Fitting a nanobody to the macrophage-stimulating protein receptor

The nanobody covers a patch made mostly of beta strands on an IPT/TIG domain of the human macrophage-stimulating protein receptor, where leucines, alanines and cysteines lie beside an arginine. All structures and outcomes here are predicted by a model, and none comes from an experiment.

Target sequence: PVLIAVQPLFGPRAGGTCLTLEGQSLSVGTSRAVLVNGTECLLARVSEGQLLCATPPGATVASVPLSLQVGGAQVPGSWTFQYR

Starting nanobody: QVQLQESGGGLVQAGGSLRLSCTTSGFTSSIKVLSWFRQAPGEEREFVGAIFVIVGYTDYADSVKGRFTISRDNAKNTFYLQMNSLKTEDTAVYYCAARTELHDDDYDENNYDYWGQGTQVTVSS

Predicted structure:
Amino acid sequence: PVLIAVQPLFGPRAGGTCLTLEGQSLSVGTSRAVLVNGTECLLARVSEGQLLCATPPGATVASVPLSLQVGGAQVPGSWTFQYR
Amino acid sequence: QVQLQESGGGLVQAGGSLRLSCTTSGFTSSIKVLSWFRQAPGEEREFVGAIFVIVGYTDYADSVKGRFTISRDNAKNTFYLQMNSLKTEDTAVYYCAARTELHDDDYDENNYDYWGQGTQVTVSS
């Protein structure tokens, strides 16, 4: 699986921002998780080229790591999300 | 289990507008995707549009894009199909349907767990 883009890269601390993850082979395997600072971004749509999820609440105004796991393995990339 | 009931169908002149409603009840927290399908006489049921309930993302069949809009009222457990610029080819029985699992981007009717009974929309010239 390949993660090409994530947008937006910012949102309110309250959460609920719809993240769009664009890529290839995002629906392979039996599991996937988008993590924002280690907390799951609630998946709303799964397709081969796109995942959508709703961001969790953030504790503080901060830039935090964002990652994608597919089949238990982290998809390469160094992404961040800014809670504002 | 989830129950779906359509309403708002009727007779409308071409170029006109109509809003369909789908009221959901039962275990509605399990719903991931709400969709509209339609079936004209002698034809197979076809996808019209969907709303992905967690994020509010909407998607539409090409034949209705720009003319039809899906929206929700969570307080009333109701979602809507606003149909504008209606054409005679939009005449069909319209069904609402619910899906409780995230499938690949596939609006295959066989992936929908619950269906309404349908409401007739007739567009006259």

Numbering is sequential along each chain, with no antibody scheme. At the start, the binder's CDR2 residues F52, I54, V55 and Y57 together cover target C18, L42, A44, R45, L52 and A54. In CDR3, L102 rests on target L43, A44 and V46, and D105 pairs with target R45. Each mutant is made from the best design so far and compared with it, and changes carry forward only where stated.

What does Y57F in the binder's CDR2 do?

Result: Predicted affinity is about the same. Losing the hydroxyl removes a hydrogen bond to target R45, but the ring still lies against R45 and L52, so that bond appears dispensable here.

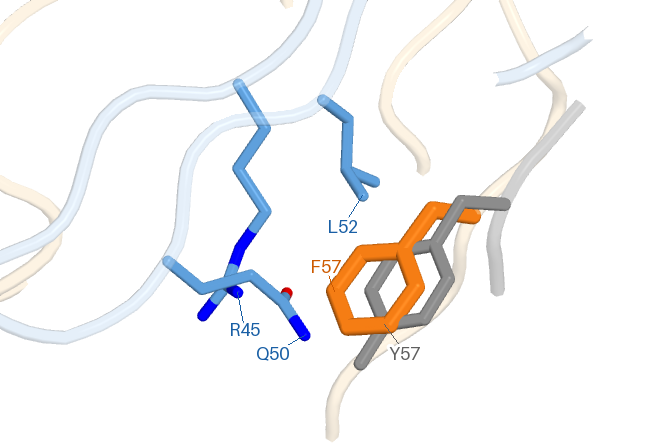
Y57F is shown with the old side chain gray, the new one orange and target R45, Q50 and L52 blue. Here and below, any dashes link polar atoms that lie close in one sampled model; the text follows the consensus of the predictions, so the two can differ.

How does R99S in CDR3 fare?

Result: It comes out slightly ahead in the prediction and is kept. Neither side chain has a steady contact with the target, so the effect may be indirect: binder L102 now reaches target R45, and binder D104 hydrogen-bonds to target S27.

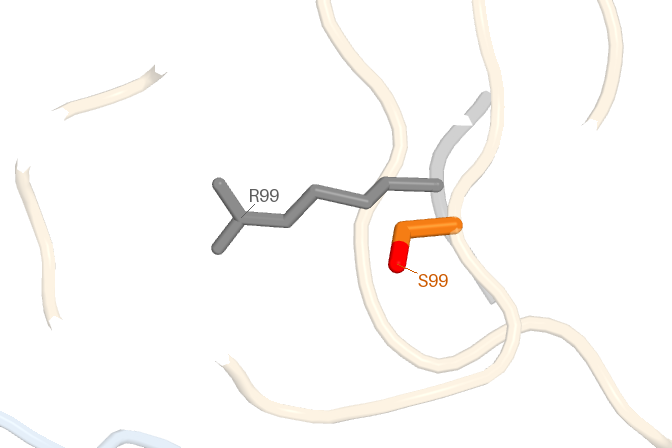
R99S is shown with no target residue near enough to draw.

What follows from V55A in CDR2?

Result: The predicted loss is large. Valine sits against target C18 and A44, whereas the alanine mutant cannot be placed on the target with confidence. Alanine probably leaves this nonpolar spot underfilled.

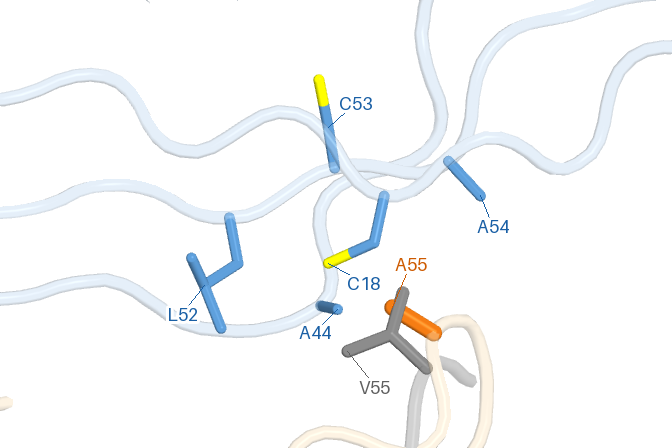
V55A is shown beside target C18, A44, L52 and A54.

What happens when CDR3 takes H103S and D105N together?

Result: Predicted affinity increases, and both changes carry forward. Position 103 only grazes target V46, before and after. D105 had touched target R45 and S47, with a salt bridge to R45 and a backbone hydrogen bond to V46, while N105 merely brushes V46. These contacts do not explain the gain, and neither change can be credited alone.

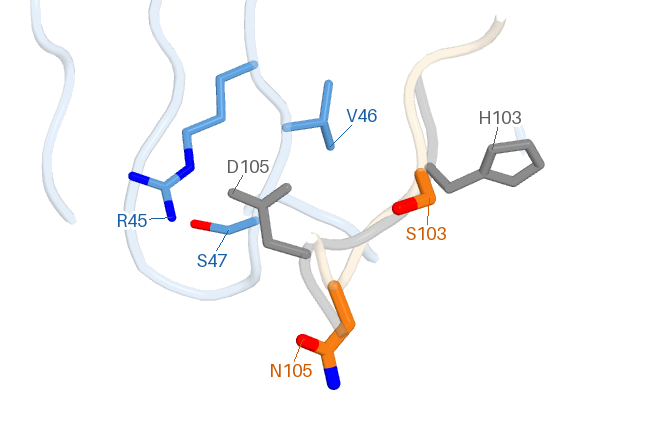
H103S and D105N are shown near target R45, V46 and S47.

How does Y107E in CDR3 compare?

Result: This mutant is a poorer predicted binder. Tyrosine hydrogen-bonds to target R45, but glutamate finds no lasting partner. Its charge would suit arginine, yet it may be too short to reach.

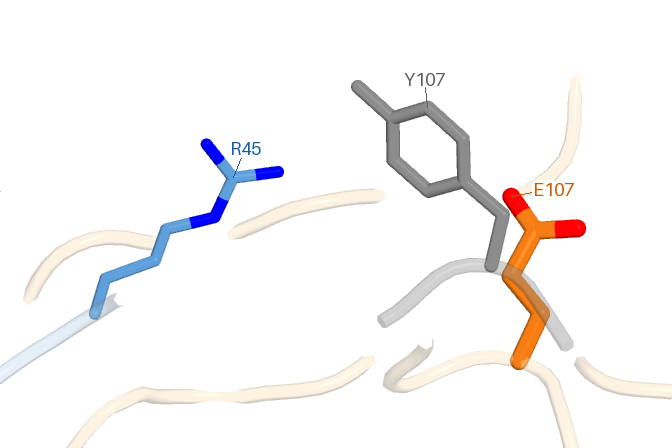
Y107E is shown with target R45.

What do L102M and N105Y do together in CDR3?

Result: The pair comes out far behind in the prediction. Methionine keeps leucine's contacts with target L43 and A44 but loses V46. Tyrosine trades a light touch on V46 for contact with target S47 and a hydrogen bond to R45 involving the backbone. Either change could be responsible.

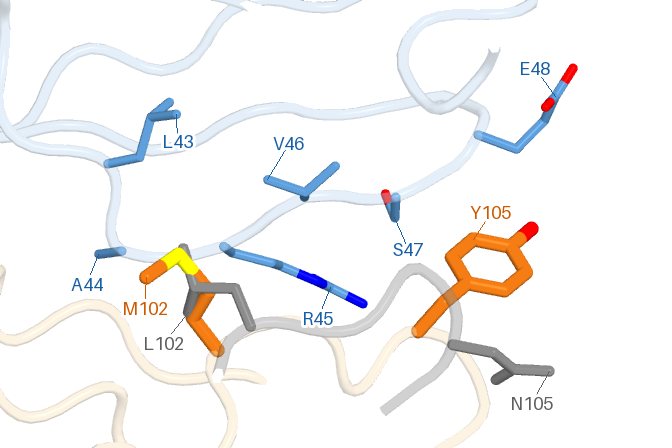
L102M and N105Y are shown along target residues L43 to E48.

What is the effect of I54V in CDR2?

Result: It is probably a predicted loss. Both side chains meet target L42 and A44, so the contacts offer no clear reason, though the smaller valine may fit less snugly.

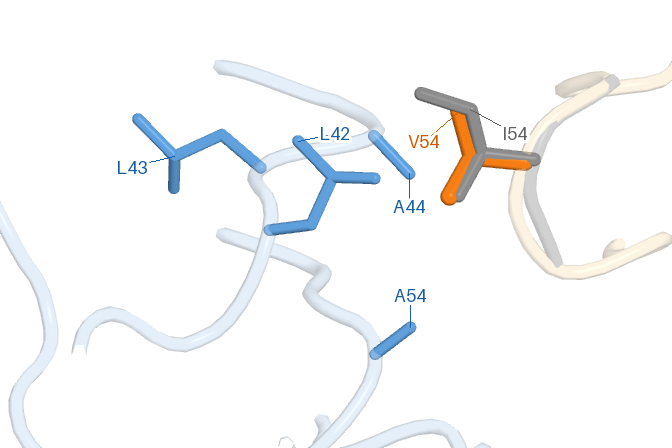
I54V is shown beside target L42, L43, A44 and A54.

How does the design respond to V55Q in CDR2?

Result: Predicted affinity decreases sharply. Valine nestles among target C18, A44 and A54, and with glutamine no reliable binding arrangement emerges. Taken with V55A, this suggests that both size and nonpolar character matter here.

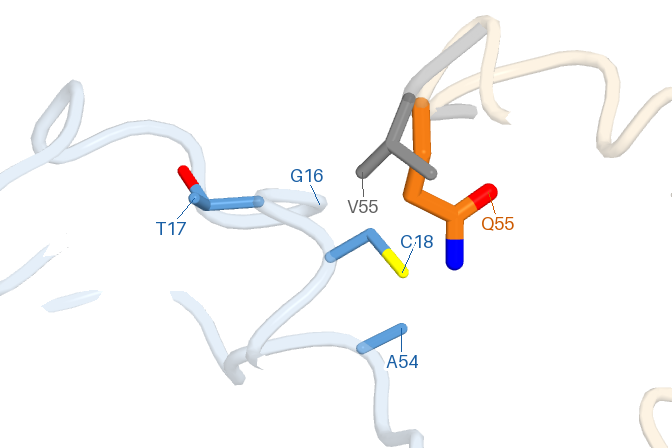
V55Q is shown near target G16, T17, C18 and A54, with the old binder laid onto the new pose.

What comes of D59Y in CDR2?

Result: The change is expected to hurt greatly. Aspartate forms a salt bridge with target R45, which tyrosine scarcely reaches. Losing that charge pairing is the likely cost.

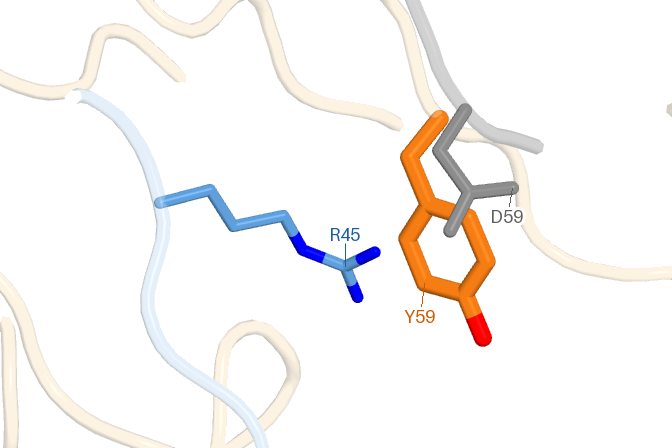
D59Y is shown with target R45.

Where does N111D in CDR3 leave the design?

Result: It is a better predicted binder and becomes the best design so far. Neither residue holds a contact with the target, suggesting an indirect effect. Binder F52 and V55 gain contact with target L52, and binder Y57 with target C18, while binder L102 stops packing against target V46.

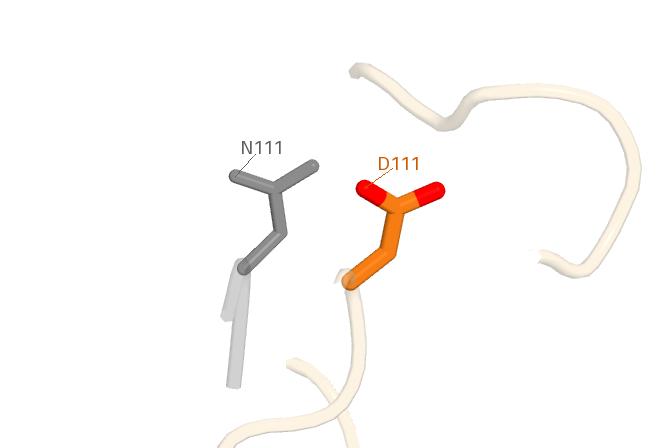
N111D is shown with no target residue within drawing range.

What does Y107W in CDR3 do?

Result: It brings a large predicted loss. Both rings lie against target R45, but only tyrosine hydrogen-bonds to it, and binder V55 also loses target L52. Together with Y107E, this points to a need for both tyrosine's shape and its hydroxyl.

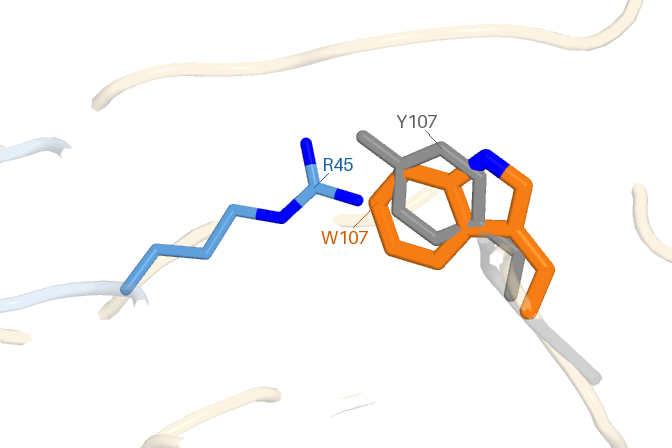
Y107W is shown next to target R45.

How do F52E and I54A in CDR2 fare together?

Result: The mutant falls far behind in the prediction. Binder F52 had covered target R45 and L52, and I54 had covered target L42 and A44; now the model finds no dependable placement. Lost nonpolar surface is a plausible cause, but the two changes cannot be separated.

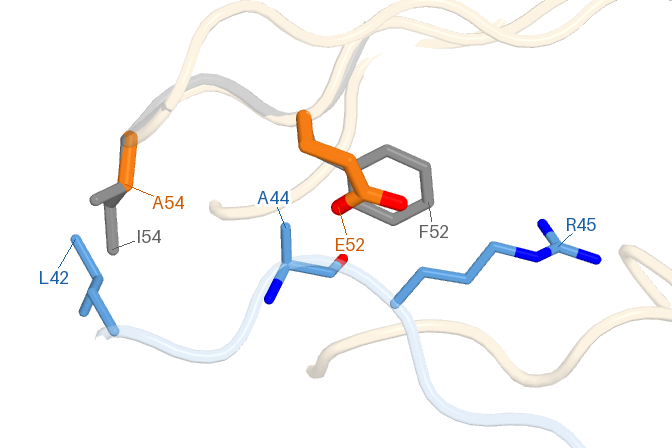
F52E and I54A are shown near target L42, A44 and R45, with the old binder laid onto the new pose.

What about L102V with S103T in CDR3?

Result: The prediction is essentially level. Valine gives up target L43 but retains A44 and the backbone hydrogen bond to V46, while threonine, like serine, only skims V46. The preserved backbone pairing and a new contact between binder D104 and target R45 may offset the missing contact.

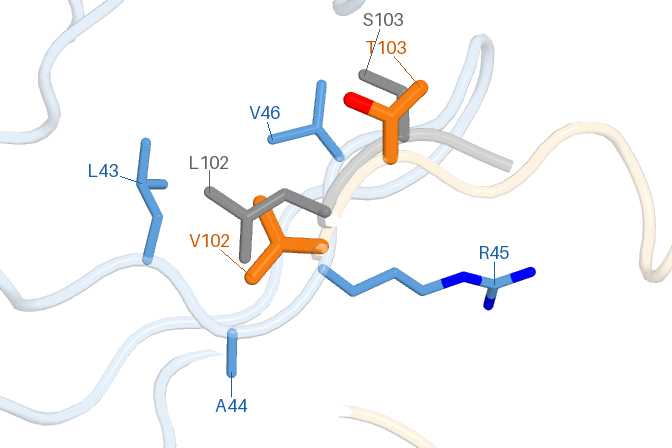
L102V and S103T are shown along target L43, A44, R45 and V46.

What follows from Y57R in CDR2?

Result: Predicted affinity decreases steeply. Arginine keeps target L52 and hydrogen-bonds to T20, but leaves C18. Binder L102 also loses its backbone bond to target V46, and binder D104 its salt bridge to target R45. A positive charge here seems to unsettle the wider interface.

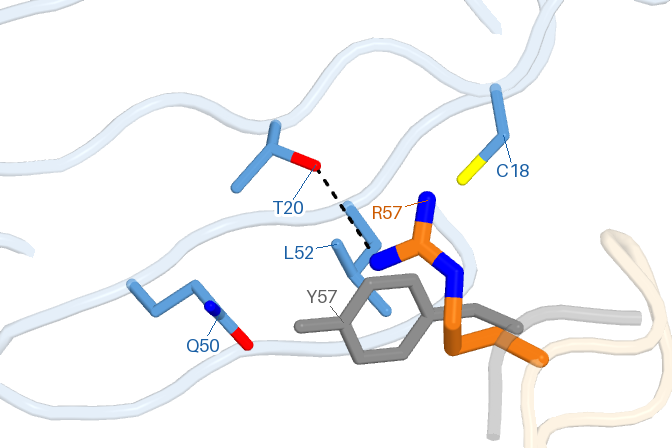
Y57R is shown with target C18, T20, Q50 and L52.

How does CDR3 take E101K with L102P?

Result: This is a much poorer predicted binder. Position 101 has no stable target contact either way. Proline retains target A44 and the backbone bond to V46 but swaps L43 for R45, while CDR2 loses some packing against target C18 and L52. This mutant alone cannot assign the blame.

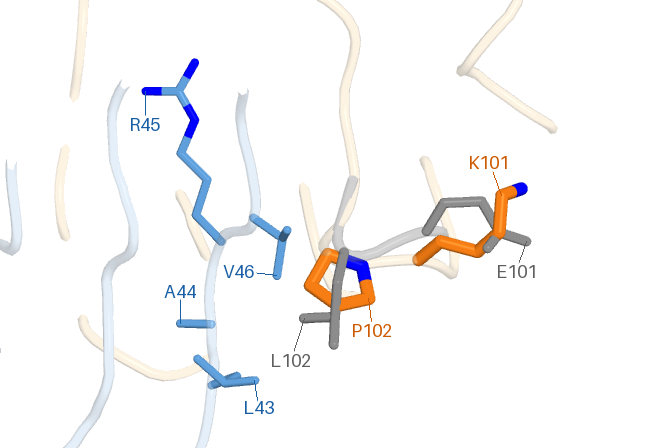
E101K and L102P are shown near target L43, A44, R45 and V46.

What does Y57F do in the present design?

Result: This time it comes out behind in the prediction. Both rings touch target C18 and L52, so the contacts leave the loss unexplained. A change that is neutral in one design need not be neutral in another.

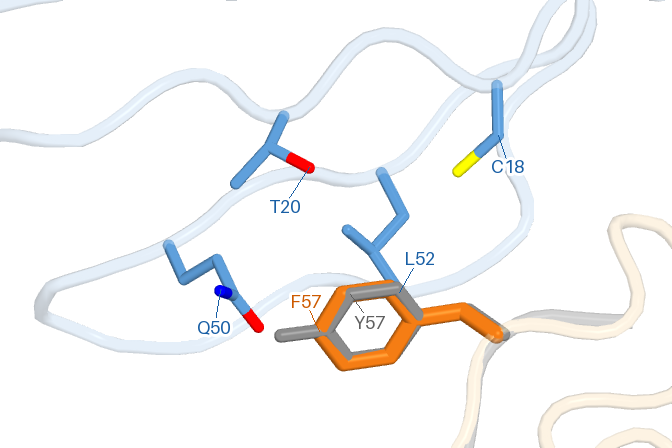
Y57F is shown beside target C18, T20, Q50 and L52.

What is the effect of S29D in CDR1?

Result: Predicted affinity hardly moves. Neither serine nor aspartate engages the target steadily, which probably explains the tolerance.

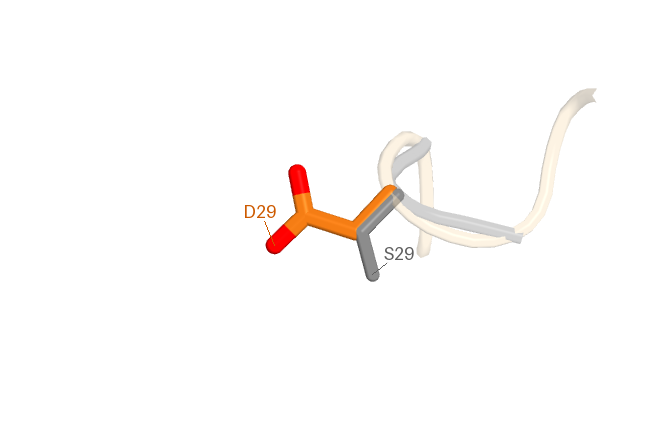
S29D is shown with no target residue close enough to appear.

How does L102P in CDR3 fare on its own?

Result: The predicted loss is large even without E101K. Proline touches target A44, R45 and V46 and keeps the backbone bond, but loses L43. Binder F52, Y57 and Y107 also lose packing. Since valine gave up target L43 without evident cost, proline's rigid backbone distorting the loop is the likelier cause.

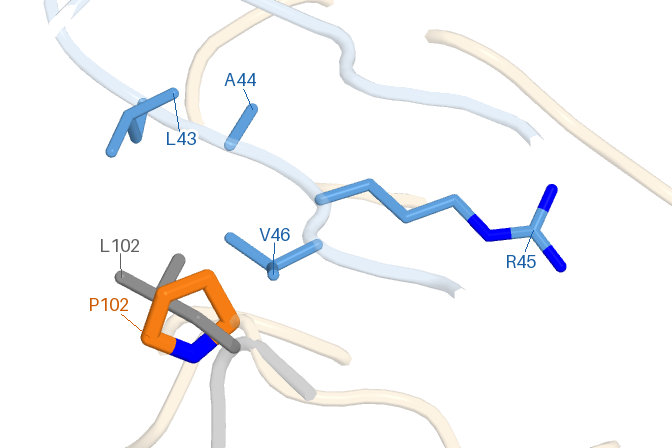
L102P is shown against target L43, A44, R45 and V46.

What happens with Y57M in CDR2?

Result: The prediction is roughly unchanged. Methionine covers target C18 and L52 as tyrosine does, although binder Y107 loses its hydrogen bond to target R45. A ring seems unnecessary at 57, and that bond alone may not explain the preference for tyrosine at 107.

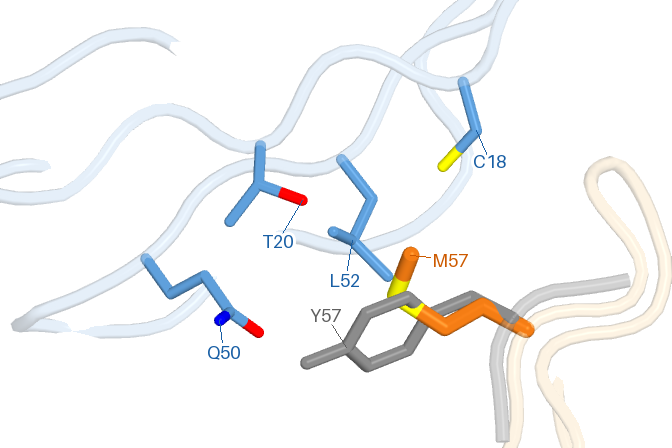
Y57M is shown with target C18, T20, Q50 and L52.

The best design overall carries R99S, H103S, D105N and N111D. It is a far better predicted binder than the start, and its interface is modelled with confidence.

Final sequence: QVQLQESGGGLVQAGGSLRLSCTTSGFTSSIKVLSWFRQAPGEEREFVGAIFVIVGYTDYADSVKGRFTISRDNAKNTFYLQMNSLKTEDTAVYYCAASTELSDNDYDENDYDYWGQGTQVTVSS

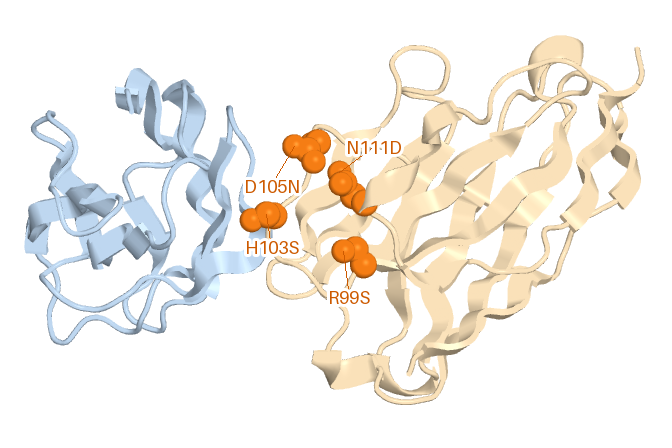
The whole final complex is shown with the target pale blue, the binder pale orange and the side chains that differ from the start as orange spheres.

Against this target, the predictions favor a nonpolar CDR2 face over target C18, L42, A44, L52 and A54. On the binder, that means valine at 55, probably isoleucine at 54, and tyrosine or methionine at 57, alongside F52, which is never changed alone. They also favor surrounding target R45 with binder Y107 and D104, and retaining D59, although its salt bridge is not evident in the final model. Binder L102 and D104 pair their backbones with target V46, and valine is tolerated at 102 alongside S103T.

The predictions disfavor shrinking binder 55 or making it polar, combining F52E with I54A, and placing arginine at 57, tyrosine at 59, proline at 102, or glutamate or tryptophan at 107. All the predicted gains come from CDR3 positions that end up with little or no target contact, so the favored course is to preserve the central contacts and adjust the loop around them with small polar or acidic side chains.